# Substitutions in a minibinder against a bacterial DUF3303 domain-containing protein

The target is a bacterial DUF3303 domain-containing protein.

Target sequence: MNMLYMVTWTLYPETFDEALQYFSQMTVEDDREQLGDAVTLVGRWNDLVSRTGVAILESDDLSAVNAFCLQWQNVCDLTITPVMNDEEVRALGRARPTPPSD

Starting binder sequence: MRRLSKEERREIFKELMSRAFEIIKEGAAEGKSPEYIRAAVAELVDNIAEENGFVDEDFEAQLEKGADQIFKVMMKNLPQ

Modelled complex:
Amino acid sequence: MNMLYMVTWTLYPETFDEALQYFSQMTVEDDREQLGDAVTLVGRWNDLVSRTGVAILESDDLSAVNAFCLQWQNVCDLTITPVMNDEEVRALGRARPTPPSD
Amino acid sequence: MRRLSKEERREIFKELMSRAFEIIKEGAAEGKSPEYIRAAVAELVDNIAEENGFVDEDFEAQLEKGADQIFKVMMKNLPQ
Repeated sequence: MNMLYMVTWTLYPETFDEALQYFSQMTVEDDREQLGDAVTLVGRWNDLVSRTGVAILESDDLSAVNAFCLQWQNVCDLTITPVMNDEEVRALGRARPTPPSD
Repeated sequence: MRRLSKEERREIFKELMSRAFEIIKEGAAEGKSPEYIRAAVAELVDNIAEENGFVDEDFEAQLEKGADQIFKVMMKNLPQ
């Protein structure tokens, strides 16, 4: 079963220009190589004004998710948070016990 | 071996990126082969590690990996 992970980051001011230059040269193939076979990028959004961003990754291998994030550790602080999509949340809700009638 | 602080790591990694970008851009402009440029970037990592005297094994591996990734990305996409 694949898990979803929300990765959020804040780029260090000291290396922001260099990180942006590097990222600007990257291609989709470069993304795939960094992610590896075990991790799928669902989506990535960048807030350049605040130097932050978020990505949704899909994987059944938390070590692979961490390995991907660690490639960026010298230019940003990253946090990995397991998350659920809407269907997973809805399925959880349907499975919860019905409260007793008074 | 003393572990580097986060601030020391940031400054060293900034130096790596900036100098690697220069080596790659100048080498390409001078018509150097990709192999020659890769060797120059690898030499940069060795020089940075020596200059800092206390680079731990984990961070040194990070510098090597970072340099390799910078080379691959920047060489493929530099205008000539």

Each effect rests on a computer model's assessment of the interface, so structures and outcomes alike are predicted rather than measured.

## Trial 1: F21M

F21M is predicted to be advantageous and becomes the incumbent. In the binder's first helix, Met21 lies against the same helical target residues as Phe21 did: Glu18, Gln21 and Tyr22. The unchanged partners leave the gain unexplained, though a flexible hydrophobic chain may fit among them better than a rigid ring.

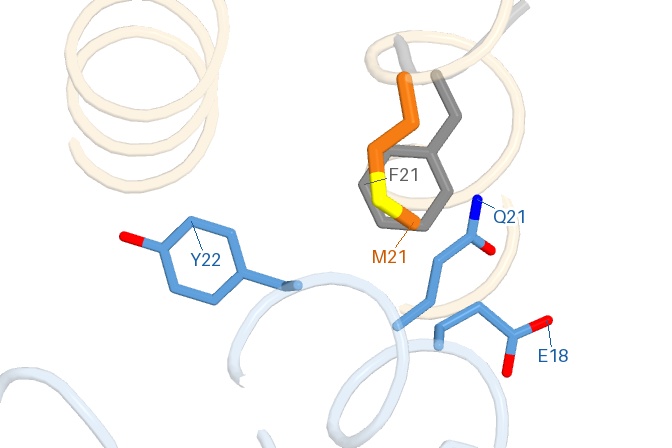
F21M beside target Glu18, Gln21 and Tyr22, with the old side chain gray, the new one orange and the target's residues blue. Dashes in these pictures mark polar contacts in a single prediction; the text follows the consensus of the predictions, so the two can differ.

## Trial 2: F13L/Q69Y

With F13L/Q69Y, predicted binding is sharply reduced. In the incumbent, binder Phe13 in helix 1 rests on target loop residues Asn74 and Val75, and binder Gln69 in helix 3 hydrogen-bonds to target Gln71. The variant cannot be placed reliably on the target. Losing the aromatic ring, replacing the amide, or both could be responsible.

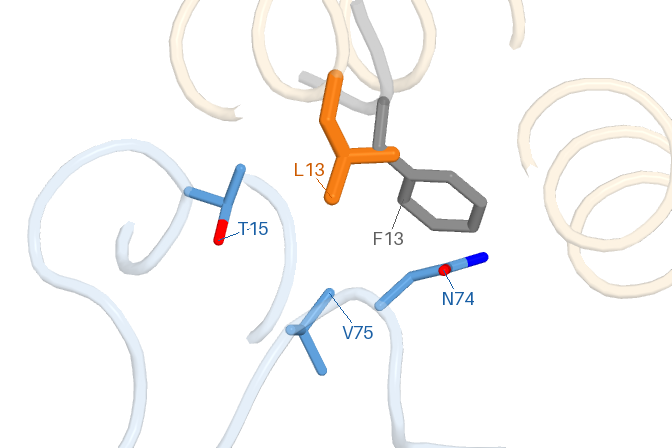
F13L with target Thr15, Asn74 and Val75.

## Trial 3: K14Y

K14Y is predicted to be severely damaging. Binder Lys14, in helix 1, hydrogen-bonds to the backbone of target Glu14 and lies against target Glu18, with which it forms a salt bridge. No dependable binding arrangement emerges with tyrosine. The charge is lost, but the larger problem may be a broad ring so close to the target helix.

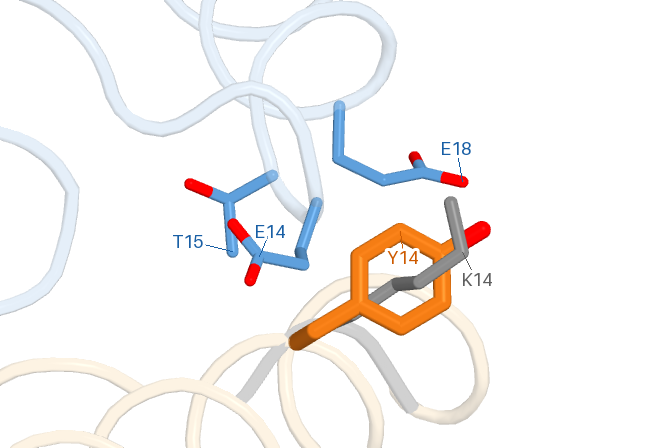
K14Y with target Glu14, Thr15 and Glu18.

## Trial 4: F13Y/F59M

F13Y/F59M is predicted to be tolerated, with no clear gain, so the incumbent stays. Binder Tyr13 keeps the ring's contacts with target Asn74 and Val75. In binder helix 3, Phe59 only grazes target Asn74 and Met59 has no persistent partner, so little appears to be given up.

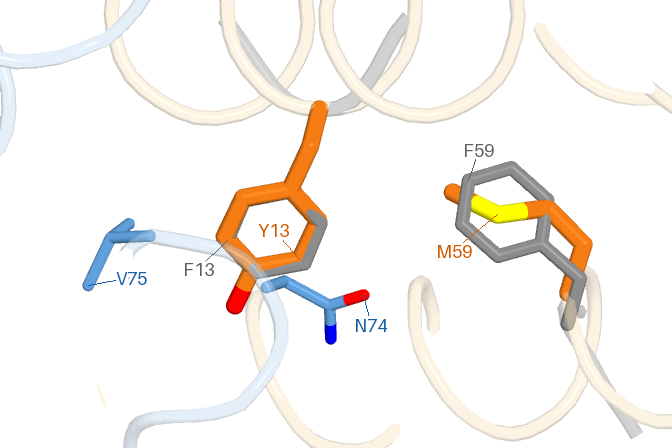
F13Y/F59M near target Asn74 and Val75.

## Trial 5: E7K/K14A

The modelled interaction gets stronger with E7K/K14A, and both substitutions join F21M in the incumbent. In binder helix 1, Glu7 has no lasting target contact, whereas Lys7 forms a salt bridge with target Glu14. Binder Arg10 loses its own bridge to that residue. Binder Ala14 gives up the lysine's hydrogen bond and salt bridge and sits against target Thr15 and Glu18.

Reversing the charge near an acidic residue may help, as may a small side chain that lets the helices nest, but their contributions cannot be separated. Lys14 is dispensable in this setting, which supports bulk as the difficulty with K14Y.

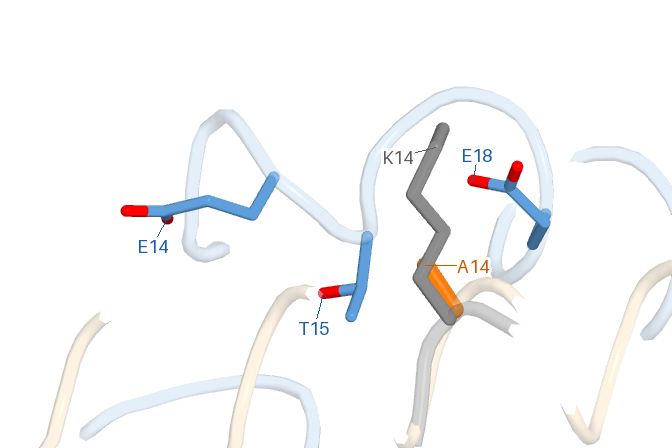
K14A with target Glu14, Thr15 and Glu18.

## Trial 6: F13Y/K65F

F13Y/K65F leaves predicted binding essentially unchanged and is not retained. Binder Tyr13 adds target Thr15 to the ring's contacts with Asn74 and Val75. In binder helix 3, Phe65 reaches target Gln71, where Lys65 has no regular partner. The added contacts bring no evident benefit, perhaps because these polar residues offer a ring little hydrophobic surface.

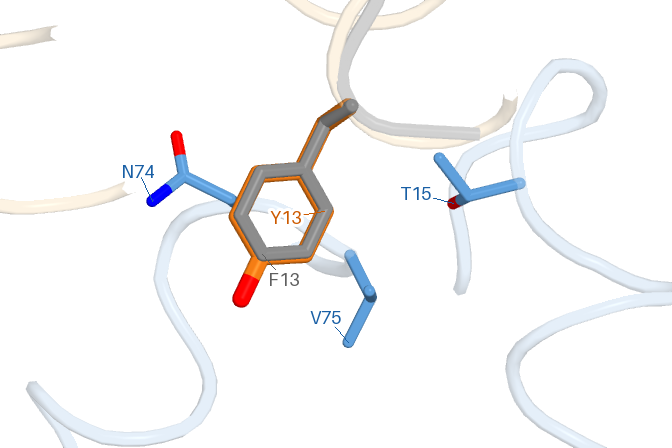
F13Y with target Thr15, Asn74 and Val75.

## Trial 7: K25R

K25R is predicted to be tolerated but does not displace the incumbent. Lys25, in binder helix 1, only brushes target Gln21, and Arg25 makes similarly faint contact with target Gln21 and Gln25. Exchanging one long, positive side chain for another probably matters little at the rim of the interface.

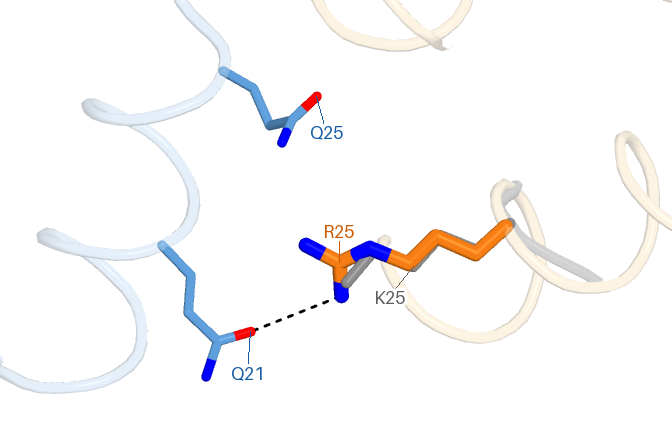
K25R with target Gln21 and Gln25.

## Trial 8: F13Y/K25R

Combining F13Y/K25R leaves the modelled interaction about as strong as before, and the incumbent stands. Binder Tyr13 again touches target Thr15 as well as Asn74 and Val75, while binder Arg25, like the lysine, merely skims target Gln21. Both substitutions conserve the original chemistry, which may explain the small effect.

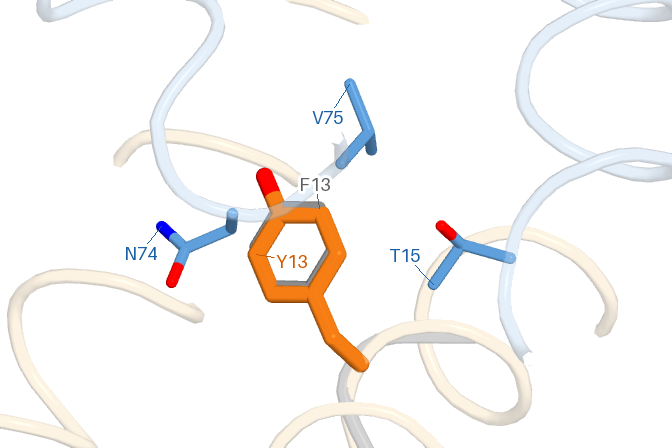
F13Y with target Thr15, Asn74 and Val75.

## Trial 9: K7W/M21T

The modelled interaction gets much weaker with K7W/M21T, and the position of the binder becomes uncertain. Tryptophan cannot reproduce the salt bridge from binder Lys7 to target Glu14. Threonine is shorter and more polar than binder Met21 and may fail to fill the space by target Glu18, Gln21 and Tyr22. Either substitution could account for the loss.

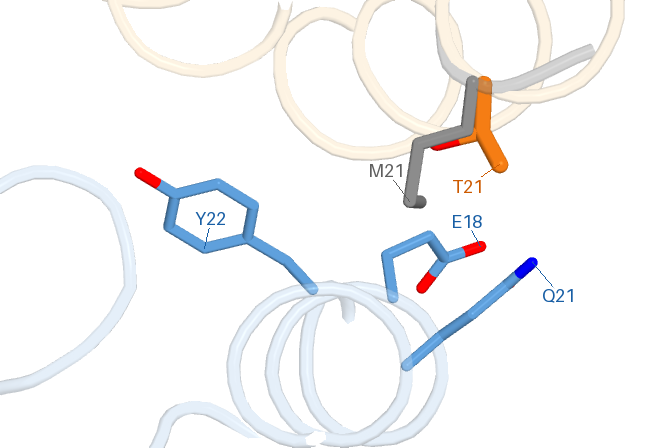
M21T, laid onto the earlier design's pose, with target Glu18, Gln21 and Tyr22.

## Trial 10: M21Y/V73Q

M21Y/V73Q is predicted to be highly damaging, with no trustworthy model of the complex. Binder Met21 and Val73 both contact target Tyr22, and Val73, in helix 3, also meets target Gln25, Met26 and Asp30. Tyrosine restores a ring where phenylalanine fared less well than methionine, and glutamine puts a polar amide against a partly hydrophobic patch. Both are plausible causes, and neither is tested alone.

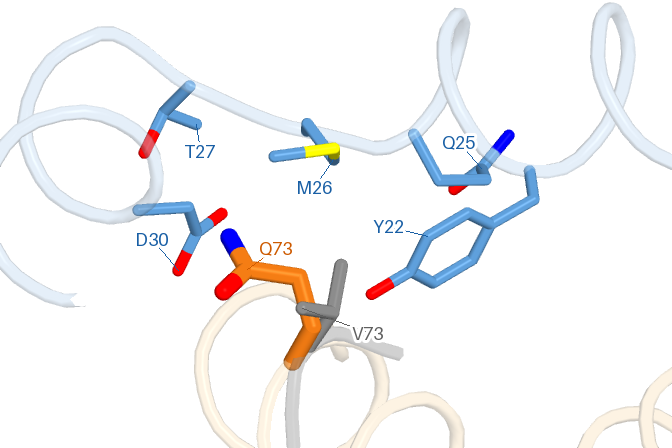
V73Q, laid onto the earlier design's pose, with target Tyr22, Gln25, Met26, Thr27 and Asp30.

## Trial 11: F13Y

For F13Y alone, predicted binding is effectively unchanged, and Phe13 is kept. Binder Tyr13 covers target Asn74 and Val75 as phenylalanine does, while elsewhere binder Val73 loses contact with target Gln25. Together with the earlier trials containing F13Y, this suggests that the ring does the work and the hydroxyl adds little.

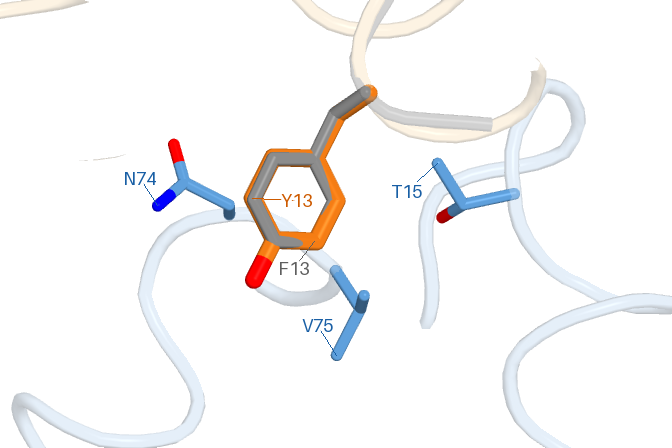
F13Y with target Thr15, Asn74 and Val75.

## Trial 12: E60L

E60L is predicted to be neutral and is not carried forward. Neither glutamate nor leucine at this site in binder helix 3 engages the target consistently, which probably explains why trading a charge for a hydrophobic group makes so little difference.

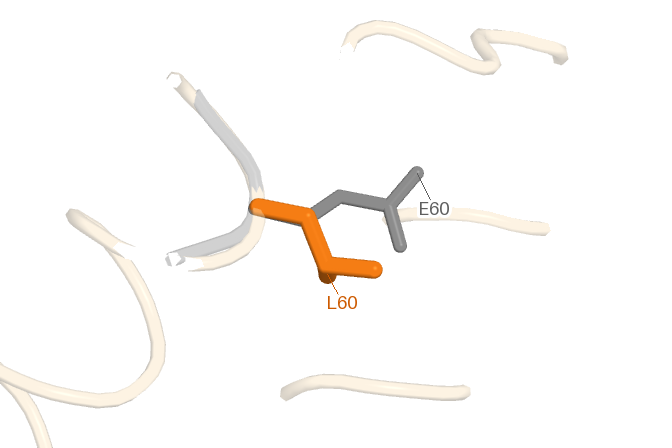
E60L, with no target residue close enough to be drawn.

## Trial 13: F13M/K76N

Predicted binding is reduced by F13M/K76N. Binder Met13 touches target Thr15 and Asn74 but misses Val75, which the ring reaches. In binder helix 3, Lys76 forms salt bridges with target Asp30 and Glu33, whereas the shorter, neutral Asn76 scarcely reaches them. Binder Met17 also loses contact with target Tyr22, and binder Gln62 loses its hydrogen bond to target Asn74. The decline may reflect poorer packing, lost charge pairing or both.

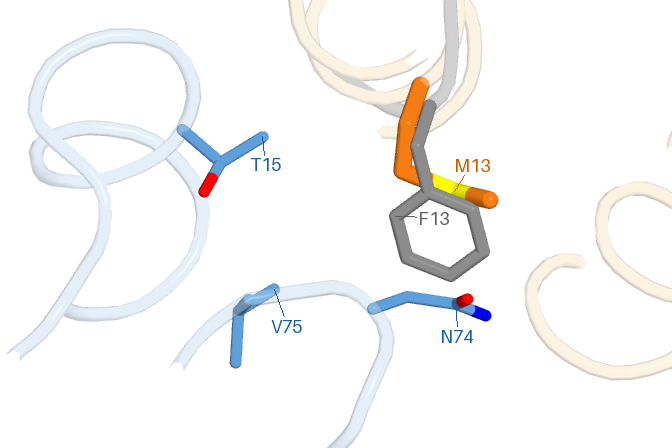
F13M with target Thr15, Asn74 and Val75.

## Trial 14: E11N

E11N is predicted to be tolerated, and the incumbent is retained. In binder helix 1, Asn11 lies against target Glu14 just as Glu11 does. Removing a negative charge beside an acidic residue might be expected to help, but no benefit appears, so this contact seems insensitive to the loss of charge.

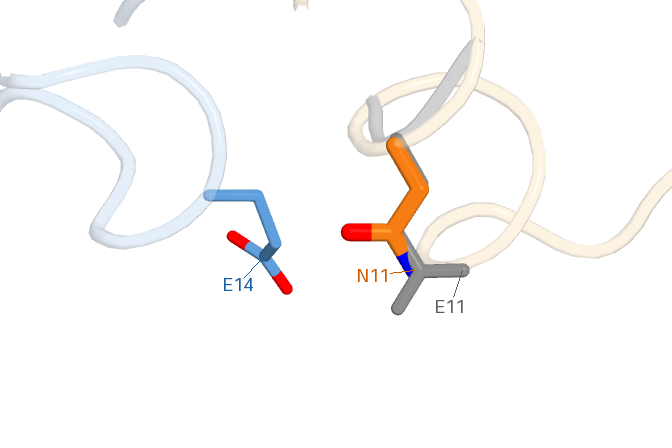
E11N with target Glu14.

## Trial 15: V73L/N77Y

With V73L/N77Y, the modelled interaction gets far weaker. In binder helix 3, Leu73 keeps the valine's contacts with target Tyr22, Gln25, Met26 and Asp30. Binder Asn77 hydrogen-bonds to target Asp30 and the backbone of target Gln25. Tyr77 keeps a bond to Asp30 but trades the backbone bond for packing and a hydrogen bond with target Thr27.

Elsewhere, binder Ala14, Met17 and Met74 lose their contacts with target Glu18, Tyr22 and Gln25, respectively. One or both of the larger side chains may wedge the binder out of position, so that local gains cost packing across the interface.

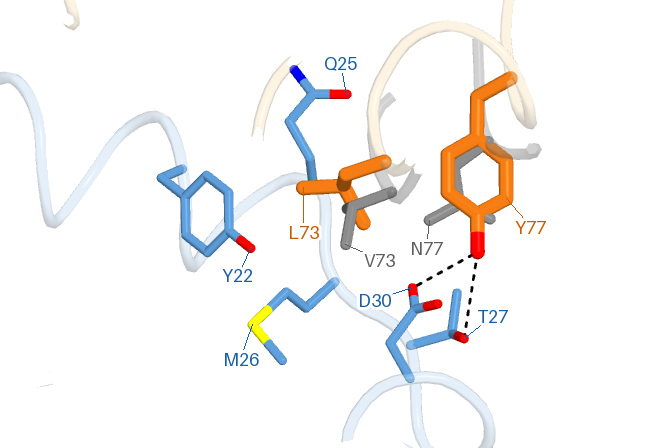
V73L/N77Y with target Tyr22, Gln25, Met26, Thr27 and Asp30.

## Trial 16: R10M/K76S

R10M/K76S is predicted to be strongly damaging, and the variant finds no convincing placement. Binder Arg10, in helix 1, lies along target Tyr12 and Glu14, while binder Lys76 pairs with target Asp30 and Glu33. Removing two positive charges that face acidic residues may weaken both ends of the interface, although the share of each is unknown.

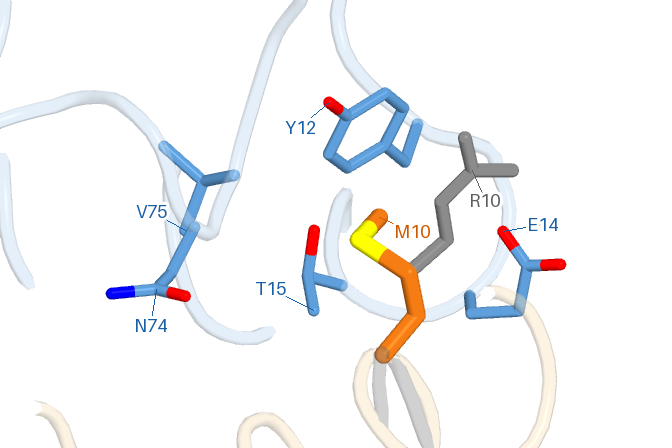
R10M, laid onto the earlier design's pose, with target Tyr12, Glu14, Thr15, Asn74 and Val75.

## Trial 17: R10Y/A14Y

Predicted binding is greatly reduced by R10Y/A14Y, and the bound geometry is left in doubt. One tyrosine replaces binder Arg10 beside target Tyr12 and Glu14. The other replaces binder Ala14 where it nestles against target Thr15 and Glu18. Tyr14 is damaging by itself in trial 3, so crowding there may suffice, and the effect of Tyr10 remains unresolved.

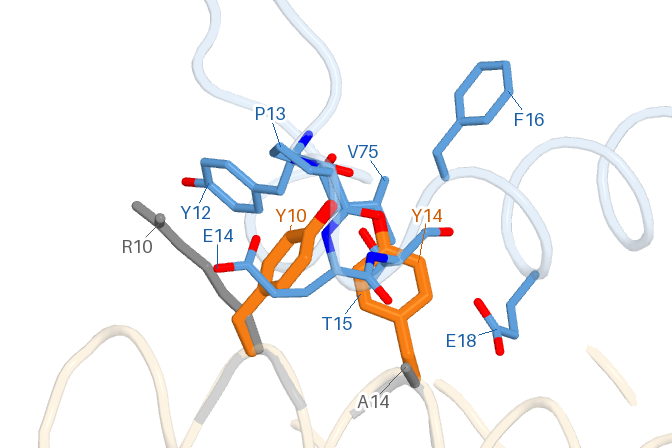
R10Y/A14Y, laid onto the earlier design's pose, with target residues including Tyr12, Glu14, Thr15 and Glu18.

## Final design and target preferences

The best design overall carries E7K/K14A/F21M. Its predicted binding is greatly improved over the start, and its interface is modelled with confidence.

Final binder sequence: MRRLSKKERREIFAELMSRAMEIIKEGAAEGKSPEYIRAAVAELVDNIAEENGFVDEDFEAQLEKGADQIFKVMMKNLPQ

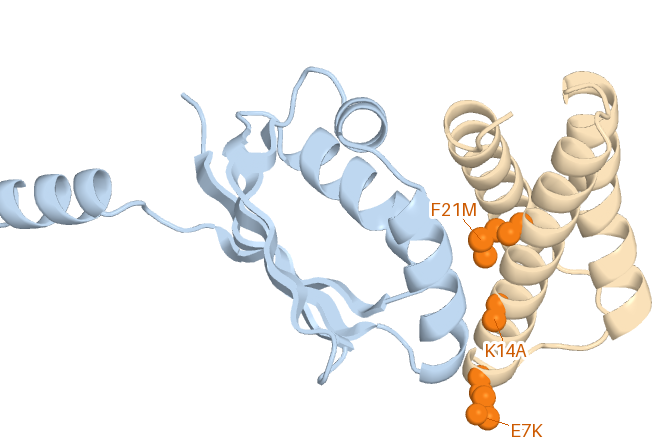
The whole final complex, with the target pale blue, the binder pale orange and the side chains that differ from the start as orange spheres.

The predictions favor a snug hydrophobic center formed by binder helices 1 and 3. Binder Met17, Met21, Ile70 and Val73 gather around target Tyr22, with binder Met74 against target Gln25. Methionine is preferred to phenylalanine at binder position 21. At binder position 13, either phenylalanine or tyrosine suits target Asn74 and Val75, while a small alanine at position 14 fits against target Thr15 and Glu18.

Around this center, the predictions favor positive side chains facing the target's acidic residues: binder Lys7 and Arg10 by target Glu14, and binder Lys76 by target Asp30 and Glu33. Binder amides supply the hydrogen bonds, from Gln62 to target Asn74, Gln69 to target Gln71, and Asn77 to target Asp30 and the Gln25 backbone. The substitutions tried at binder positions 11, 25, 59, 60 and 65 make little predicted difference.

The clearest thing to avoid is tyrosine at binder position 14. The predictions also disfavor variants that lose the ring at binder position 13, remove the positive charge at 7, 10 or 76, put threonine or tyrosine at 21, or place larger side chains at 73 and 77. These latter warnings come from paired substitutions, so they apply less certainly to any single position.